How a nanobody might hold a basic, proline-capped face of DsrE

The target is the sulfur reduction protein DsrE from the Terrabacteria group, and the site considered here poses a mixed chemical problem. Arginines and a lysine give much of it a positive charge, yet between them lie small nonpolar patches and an exposed loop containing a proline. A binder therefore has to offer acidic groups to the basic residues and greasy or aromatic side chains to the rest, without putting either in the wrong place.

Target sequence: MKTLTMFLTTTPYAYENTHTAIQLARAALDKGYAVNLFASADGVHNFSRDQNPKGLPHASKEFAELMARGLRVELCGTCLNFRGIGADDFLPGAEPSSMKRLFGLMKLSDVFITLGS

The binder is a nanobody, a single antibody domain that makes contact mainly through three loops, CDR1, CDR2 and CDR3. Residues in both chains are numbered sequentially along the sequences shown.

Starting nanobody: QVQLQESGGGLVQAGGSLRLSCAASGGTHGIFGMAWFRQAPGKAREFAAGILPELDVTDYEDSVKGRFTISRDNAKNTMYLQMNSLKPEDTAVYYCAAKLSRSNILLSDESLYDYWGKGTQVTVSS

Folding the sequences together gives this model.
């Protein structure tokens, strides 16, 4: 089984990287990949629980659907702390993590993709 | 203690429809996800459909997509599986399952489910 890891650093509503991450994750899951997404910097906002994107794509809804299908989501803990985001403020299934863990994912993945500004 | 009771199984001709029900009772407040699994004669039990009501998310095994629809009635604590365009290959015992954990939300992994019903037989004749 091949592993894809995406490193996402941009907010859901200012850049197209969120849409790209969603489409790549969906395609990779369909092909039987193990799929990881590590969110850092402003990318952690993609996983806020109570988004109301009236007239915009529902990033948190799309990611919840993908996580229910096996997408593993890790959020940089330091980045969450800097932004005042607590454990109850992000989607169930997403896990606080570290940049050290990101490095481990880079070494273990067959494909590693950065989605930044 | 959560208890799950399936109903609605039976014998149906190919191309027909059935609607399965799973009534949950007991400590149902903590249920985070529910699913239908099925076991055909001589085969391993496999995922058919699942739902995460809080997130409004559903997922389906590929062979049932477009034919089966999972839903939930909050007022009755009941989950349903509408099965249309049934095929002989859908013949199986169908089990309702419920999961409490919010930390791993993968719907298709049967090891993540805490409570199981006793199953209801669906038989599709050619």
């Amino acid at each position: 089984m091949k592993t894809l890891t995406m490193f996402l650093t941009t907010t859901p509503y200012a850049y197209e990287n969120t849409h790209t991450a969603i489409q790549l994750a969906r395609a990779a899951l369909d092909k039987g990949y193990a799929v990881n997404l590590f969110a850092s910097a402003d990318g952690v906002h993609n996983f806020s629980r109570d988004q109301n994107p009236k007239g915009l794509p529902h990033a948190s809804k799309e990611f919840a659907e993908l996580m229910a299908r096996g997408l593993r989501v890790e959020l940089c803990g330091t980045c969450l702390n800097f932004r005042g985001i607590g454990a109850d403020d992000f989607l169930p299934g997403a896990e606080p993590s570290s940049m050290k863990r990101l490095f481990g994912l880079m070494k273990l993945s067959d494909v590693f993709i950065t989605l930044g500004s | 203690q959560v208890q799950l009771q399936e109903s609605g199984g039976g014998l149906v001709q190919a191309g027909g429809s059935l609607r399965l029900s799973c009534a949950a009772s007991g400590g149902t407040h903590g249920i985070f996800g529910m699913a239908w699994f099925r076991q055909a004669p001589g085969k391993a039990r496999e995922f058919a459909a699942g739902i995460l009501p809080e997130l409004d998310v559903t997922d389906y095994e590929d062979s049932v997509k477009g034919r089966f629809t999972i839903s939930r009635d909050n007022a009755k604590n009941t989950m349903y599986l509408q099965m249309n365009s049934l095929k002989p290959e859908d013949t199986a015992v169908y089990y309702c399952a419920a999961k409490l954990s919010r930390s791993n939300i993968l719907l298709s992994d049967e090891s993540l489910y805490d409570y199981w019903g006793k199953g209801t037989q669906v038989t599709v004749s050619s």

In the starting model, the binder's F32 (CDR1), L55 (CDR2), and R102 and I105 (CDR3) all lay against the target's P92. In CDR2, E54 paired with R49 of the target and D56 with K61, while V57 covered A64 and E65 and D59 lay against R69. In CDR3, L106 rested on R69 and L107 on A68. Every structure and every binding effect described below came from a structure prediction model's own scoring of the interface; nothing was measured in a laboratory.

The first mutant carried the swap L107D, in CDR3, and scored far below the starting design, which remained the current lead. L107 had rested on the target's A68 and shared a backbone-to-backbone hydrogen bond with it. With D107 the model reached no trustworthy placement. A likely reason is that a charged side chain is a poor partner for nonpolar A68.

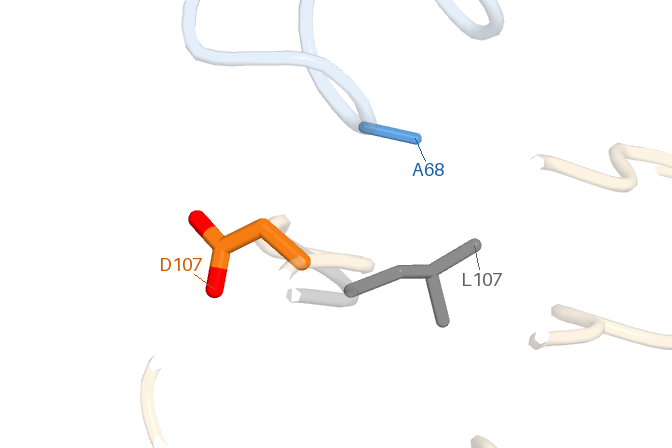
L107D, with the old side chain in gray, the new one in orange and the target's A68 in blue, laid onto the earlier pose. Dashes in these pictures mark polar contacts in a single prediction; the description keeps to bonds found in a majority of the models.

The swap D56Q, in CDR2, came next, and it was predicted to destabilize the complex severely, so the lead did not change. D56 had formed a salt bridge with the target's K61 as well as a hydrogen bond from its backbone. Glutamine is similar in polarity but has no charge, so the loss of attraction to K61 may explain the drop. The model gave no reliable pose for Q56.

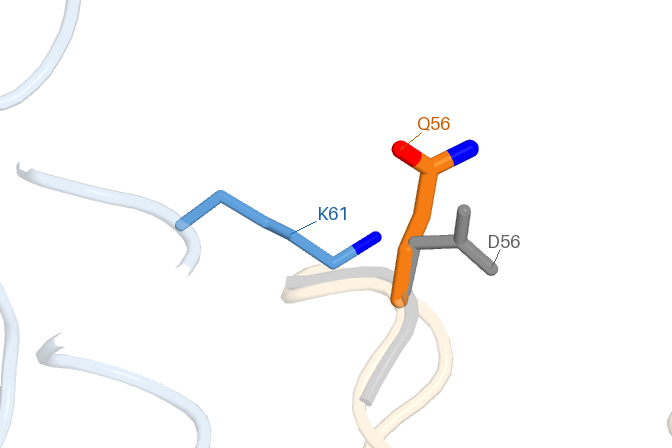
D56Q beside the target's K61, laid onto the earlier pose.

D59N, also in CDR2, was expected to enhance affinity and became the current lead. D59 had rested against the target's R69, whereas N59 only grazed R69 and A68, and I105 in CDR3 lost its contact with A68. Contacts thinned while the score rose, so they do not explain the gain.

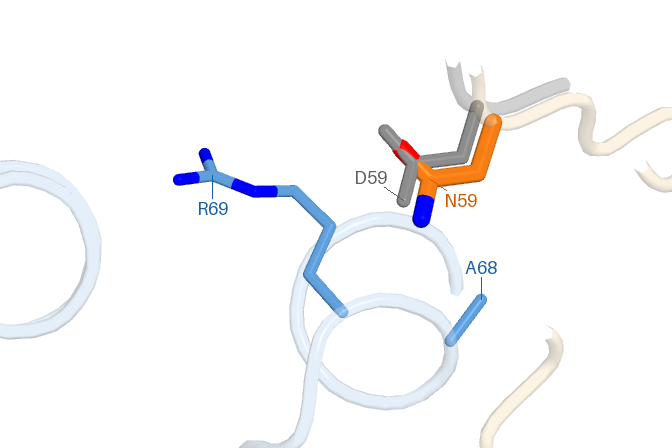
D59N near A68 and R69 of the target.

The mutant L55F, again in CDR2, scored far below the current lead and was not kept. L55 had sat on the target's P92; the model could not place F55 with any confidence. Phenylalanine is larger than leucine, so crowding against the surroundings as they then stood is possible, but without a dependable pose this remains a guess.

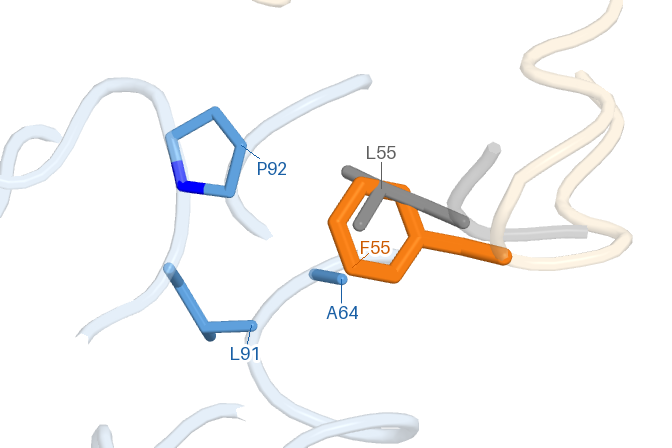
L55F near A64, L91 and P92 of the target, laid onto the earlier pose.

A triple mutant then joined L55F + S103K + I105L, the last two in CDR3. It was predicted to stabilize the complex and became the current lead. F55 now covered the target's A64 and L91 as well as P92, and L105 touched A64 in addition to the M67 and P92 that I105 had reached. K103, like S103 before it, only brushed G93 and E95. The salt bridge from E54 to R49 disappeared, as did the close approach of R102 to that same arginine. Wider nonpolar contact may have outweighed the lost ion pair, but the three swaps came together and the gain cannot be assigned to any one of them.

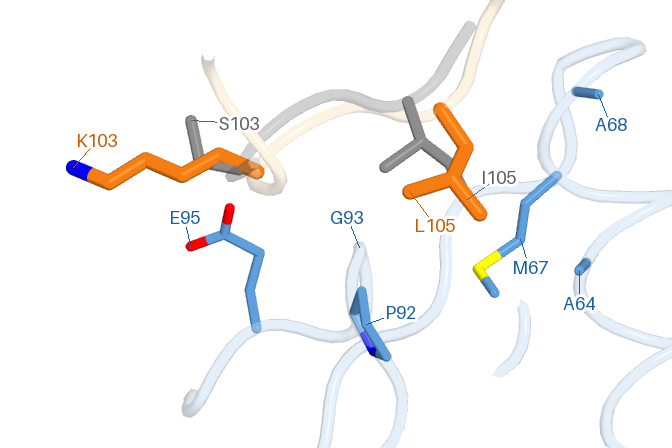
I105L and S103K near A64, M67, A68, P92, G93 and E95 of the target.

With S111E, toward the end of CDR3, the mutant scored below the current lead, which was retained. Neither S111 nor E111 held a steady contact with the target. Elsewhere, E54 regained its salt bridge with R49, and R102 again came close to that arginine, like charge facing like. The contacts do not account for the lower score.

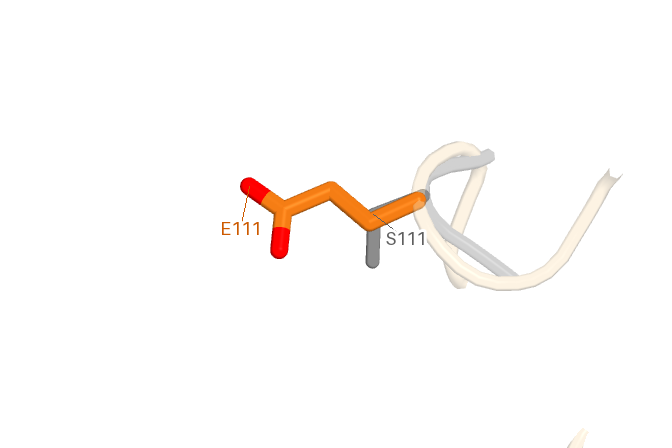
S111E, with no target residue close enough to be drawn.

E110P, one position earlier, left the predicted affinity essentially unchanged, and the lead stood. Neither side chain touched the target steadily, which fits the flat result. The only other change was that R102 moved back near R49.

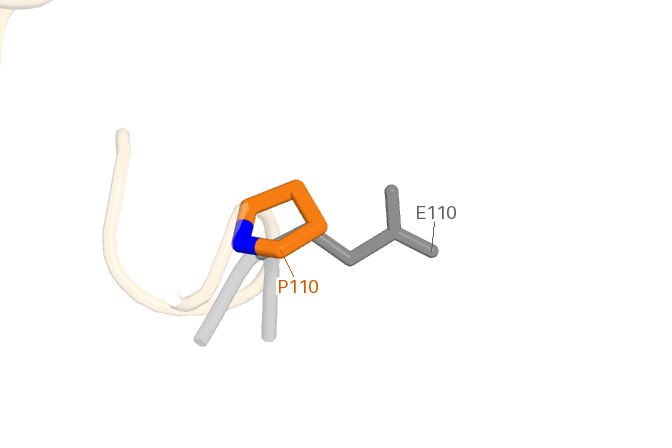
E110P, with no target residue close enough to be drawn.

The swap D56Y returned to CDR2 and was expected to reduce affinity greatly; the lead was kept. In this lead D56 merely brushed the target's K61, and Y56 made no steady contact at all. Tyrosine, like the glutamine tried earlier, carries no negative charge to offer the lysine, and that shared lack is the simplest reading of both results.

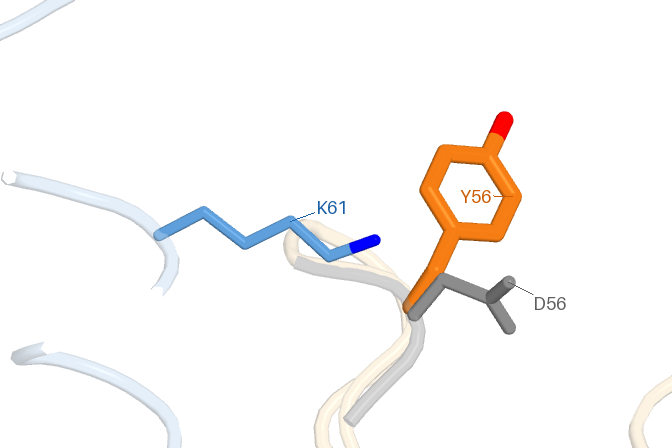
D56Y near K61 of the target.

R102K, in CDR3, scored level with the current lead and did not replace it. Both side chains lay on the target's P92, and both residues kept the backbone-to-backbone hydrogen bond with G93. The swap also preserves the positive charge, so little change is reasonable. E54 regained its salt bridge with R49, and the backbone of D56 its hydrogen bond to K61, without a visible benefit.

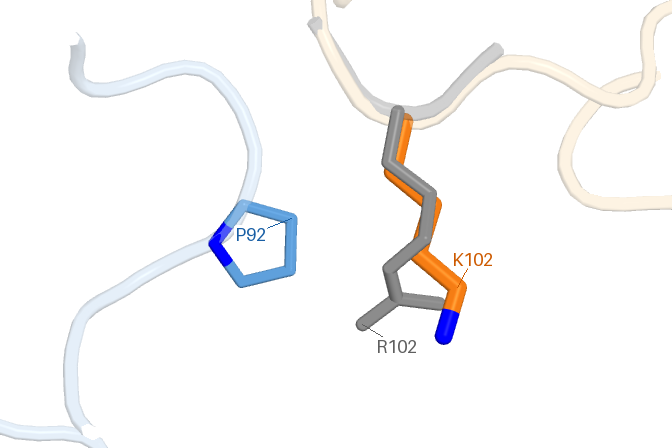
R102K near P92 of the target.

The next mutant combined V57D + R102F + L105P, one swap in CDR2 and two in CDR3. It scored far below the current lead, which stayed in place. V57 had covered the target's A64 and E65, R102 had held P92 and G93, and L105 had rested on A64, M67 and P92; none of the three replacements was placed reliably. An aspartate facing E65 would set like charges against each other, one plausible contributor, but the joint test cannot say which swap did the damage.

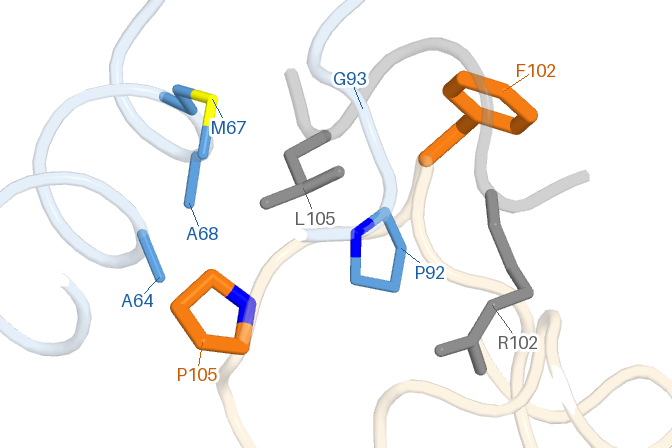
R102F and L105P near A64, M67, A68, P92 and G93 of the target, laid onto the earlier pose.

H29L, in CDR1, was predicted to stabilize the complex and became the current lead. Neither H29 nor L29 made a steady contact with the target, so any effect must be indirect. Around it, L52 gained contact with A68, while E54 recovered its salt bridge with R49 and also reached P92; L105 let go of A64. These shifts may contribute to the gain, though how residue 29 would cause them is not evident.

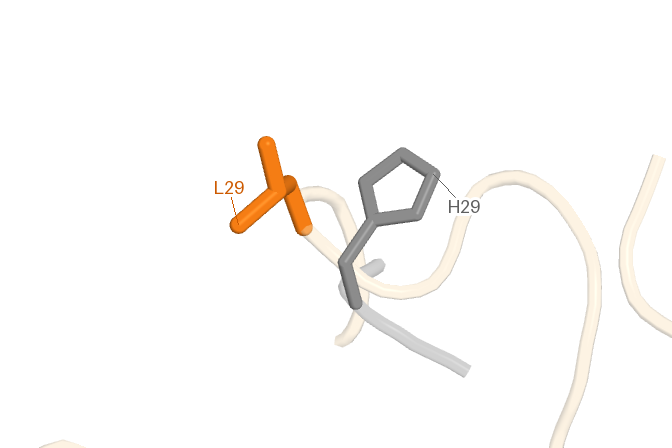
H29L, with no target residue close enough to be drawn.

Another triple mutant, F32Y + L52K + L107I, touched all three loops and was expected to reduce affinity greatly, so the lead was unchanged. F32 had lain on P92, L52 on A64 and A68, and L107 on A68 with its backbone hydrogen bond. No replacement was placed with confidence. A lysine is a doubtful match for two alanines, but the swaps were not separated.

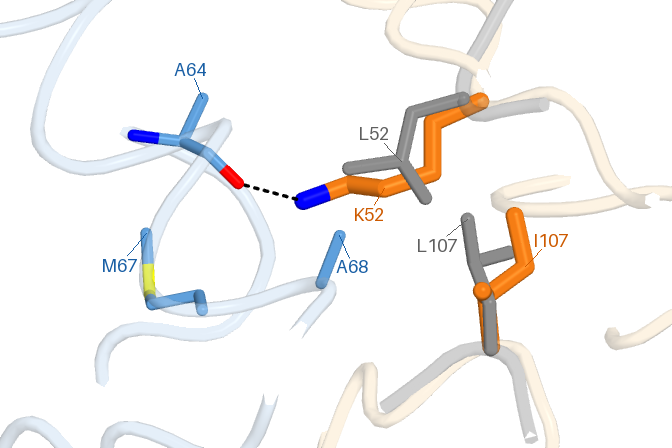
L52K and L107I near A64, M67 and A68 of the target, laid onto the earlier pose.

F55Y made almost no difference to the score, and the current lead was retained. Y55 still lay on the target's A64 and P92, exchanged L91 for L56 and S60, and added a side-chain hydrogen bond to the backbone of P92. Both residues are aromatic and similar in size, which probably explains why they performed alike.

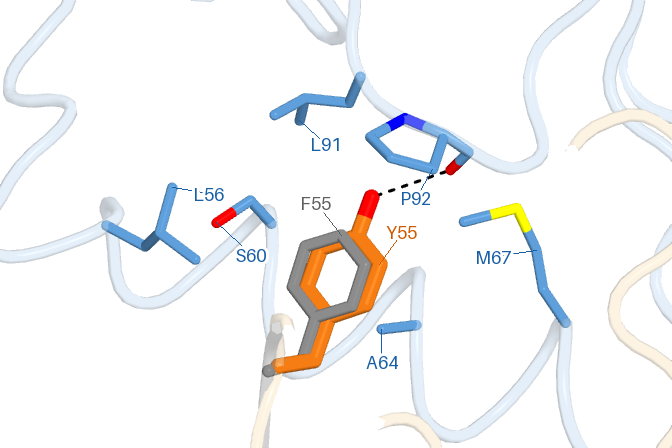
F55Y near L56, S60, A64, M67, L91 and P92 of the target.

F32L, in CDR1, scored below the current lead and was set aside. L32 still touched P92, but without an aromatic ring, which often suits proline well. CDR3 gained hydrogen bonds to R72 from the backbone of K103 and the side chain of N104; meanwhile E54 left P92, and R102 lost its side-chain bond to the backbone of F90.

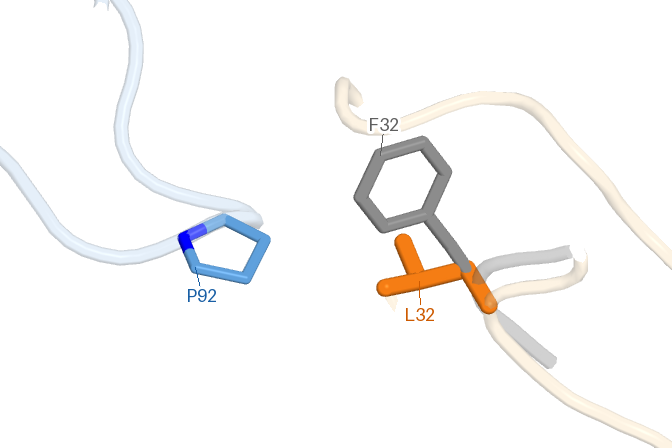
F32L near P92 of the target.

The mutant L107M was predicted to destabilize the complex severely, and the lead did not change. M107 kept both the contact with A68 and the backbone-to-backbone hydrogen bond. Methionine is also nonpolar, so polarity cannot be the reason here, and the listed contacts leave the result unexplained.

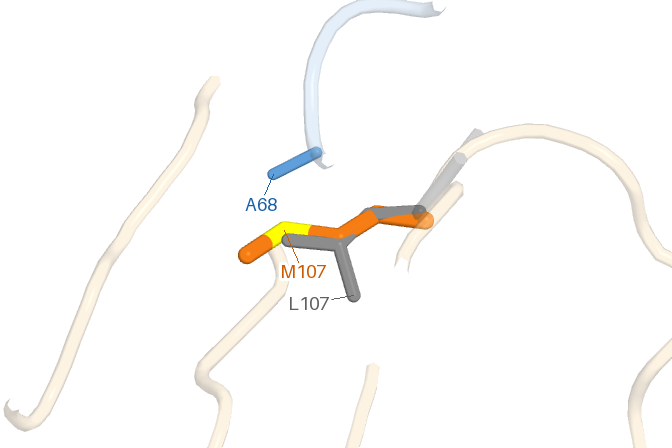
L107M near A68 of the target.

The best design overall was therefore the H29L mutant, which also carried D59N, L55F, S103K and I105L. It scored far above the starting nanobody.

Final sequence: QVQLQESGGGLVQAGGSLRLSCAASGGTLGIFGMAWFRQAPGKAREFAAGILPEFDVTNYEDSVKGRFTISRDNAKNTMYLQMNSLKPEDTAVYYCAAKLSRKNLLLSDESLYDYWGKGTQVTVSS

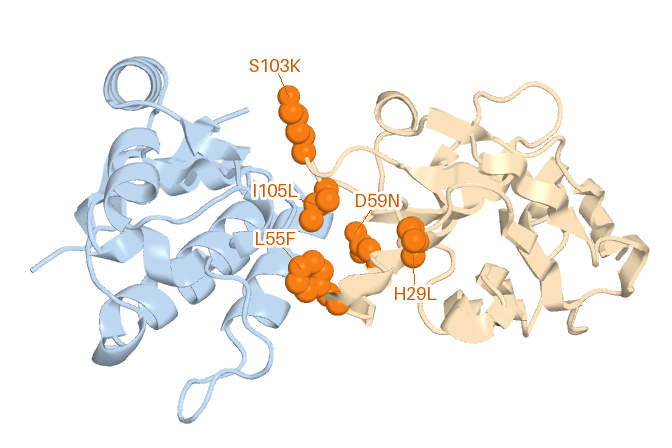
The whole final complex, with the target in pale blue, the binder in pale orange and the side chains that differ from the start as orange spheres.

What does this target want from a binder? The predictions favor an aromatic residue at 32 to cover P92, since leucine there scored lower. At 55 they accept phenylalanine or tyrosine against A64 and P92, but phenylalanine succeeded only alongside the changes at 103 and 105. An acid at 56 is favored near K61, as both uncharged replacements fared very badly. Leucine is favored at 107 on A68: aspartate and methionine each failed alone, and isoleucine failed in company. A positive residue at 102, arginine or lysine, serves beside P92 and G93. Asparagine is preferred to aspartate at 59, and leucine to histidine at 29, for reasons the contacts do not show. Nonpolar residues at 52, 57 and 105 suit the patch around A64, M67 and A68, though their polar, charged or proline replacements were tested only in groups. The pairing of E54 with R49 makes chemical sense, yet it came and went without following the score. Above all, the predictions advise against removing the charge at 56, altering L107 or placing glutamate at 111.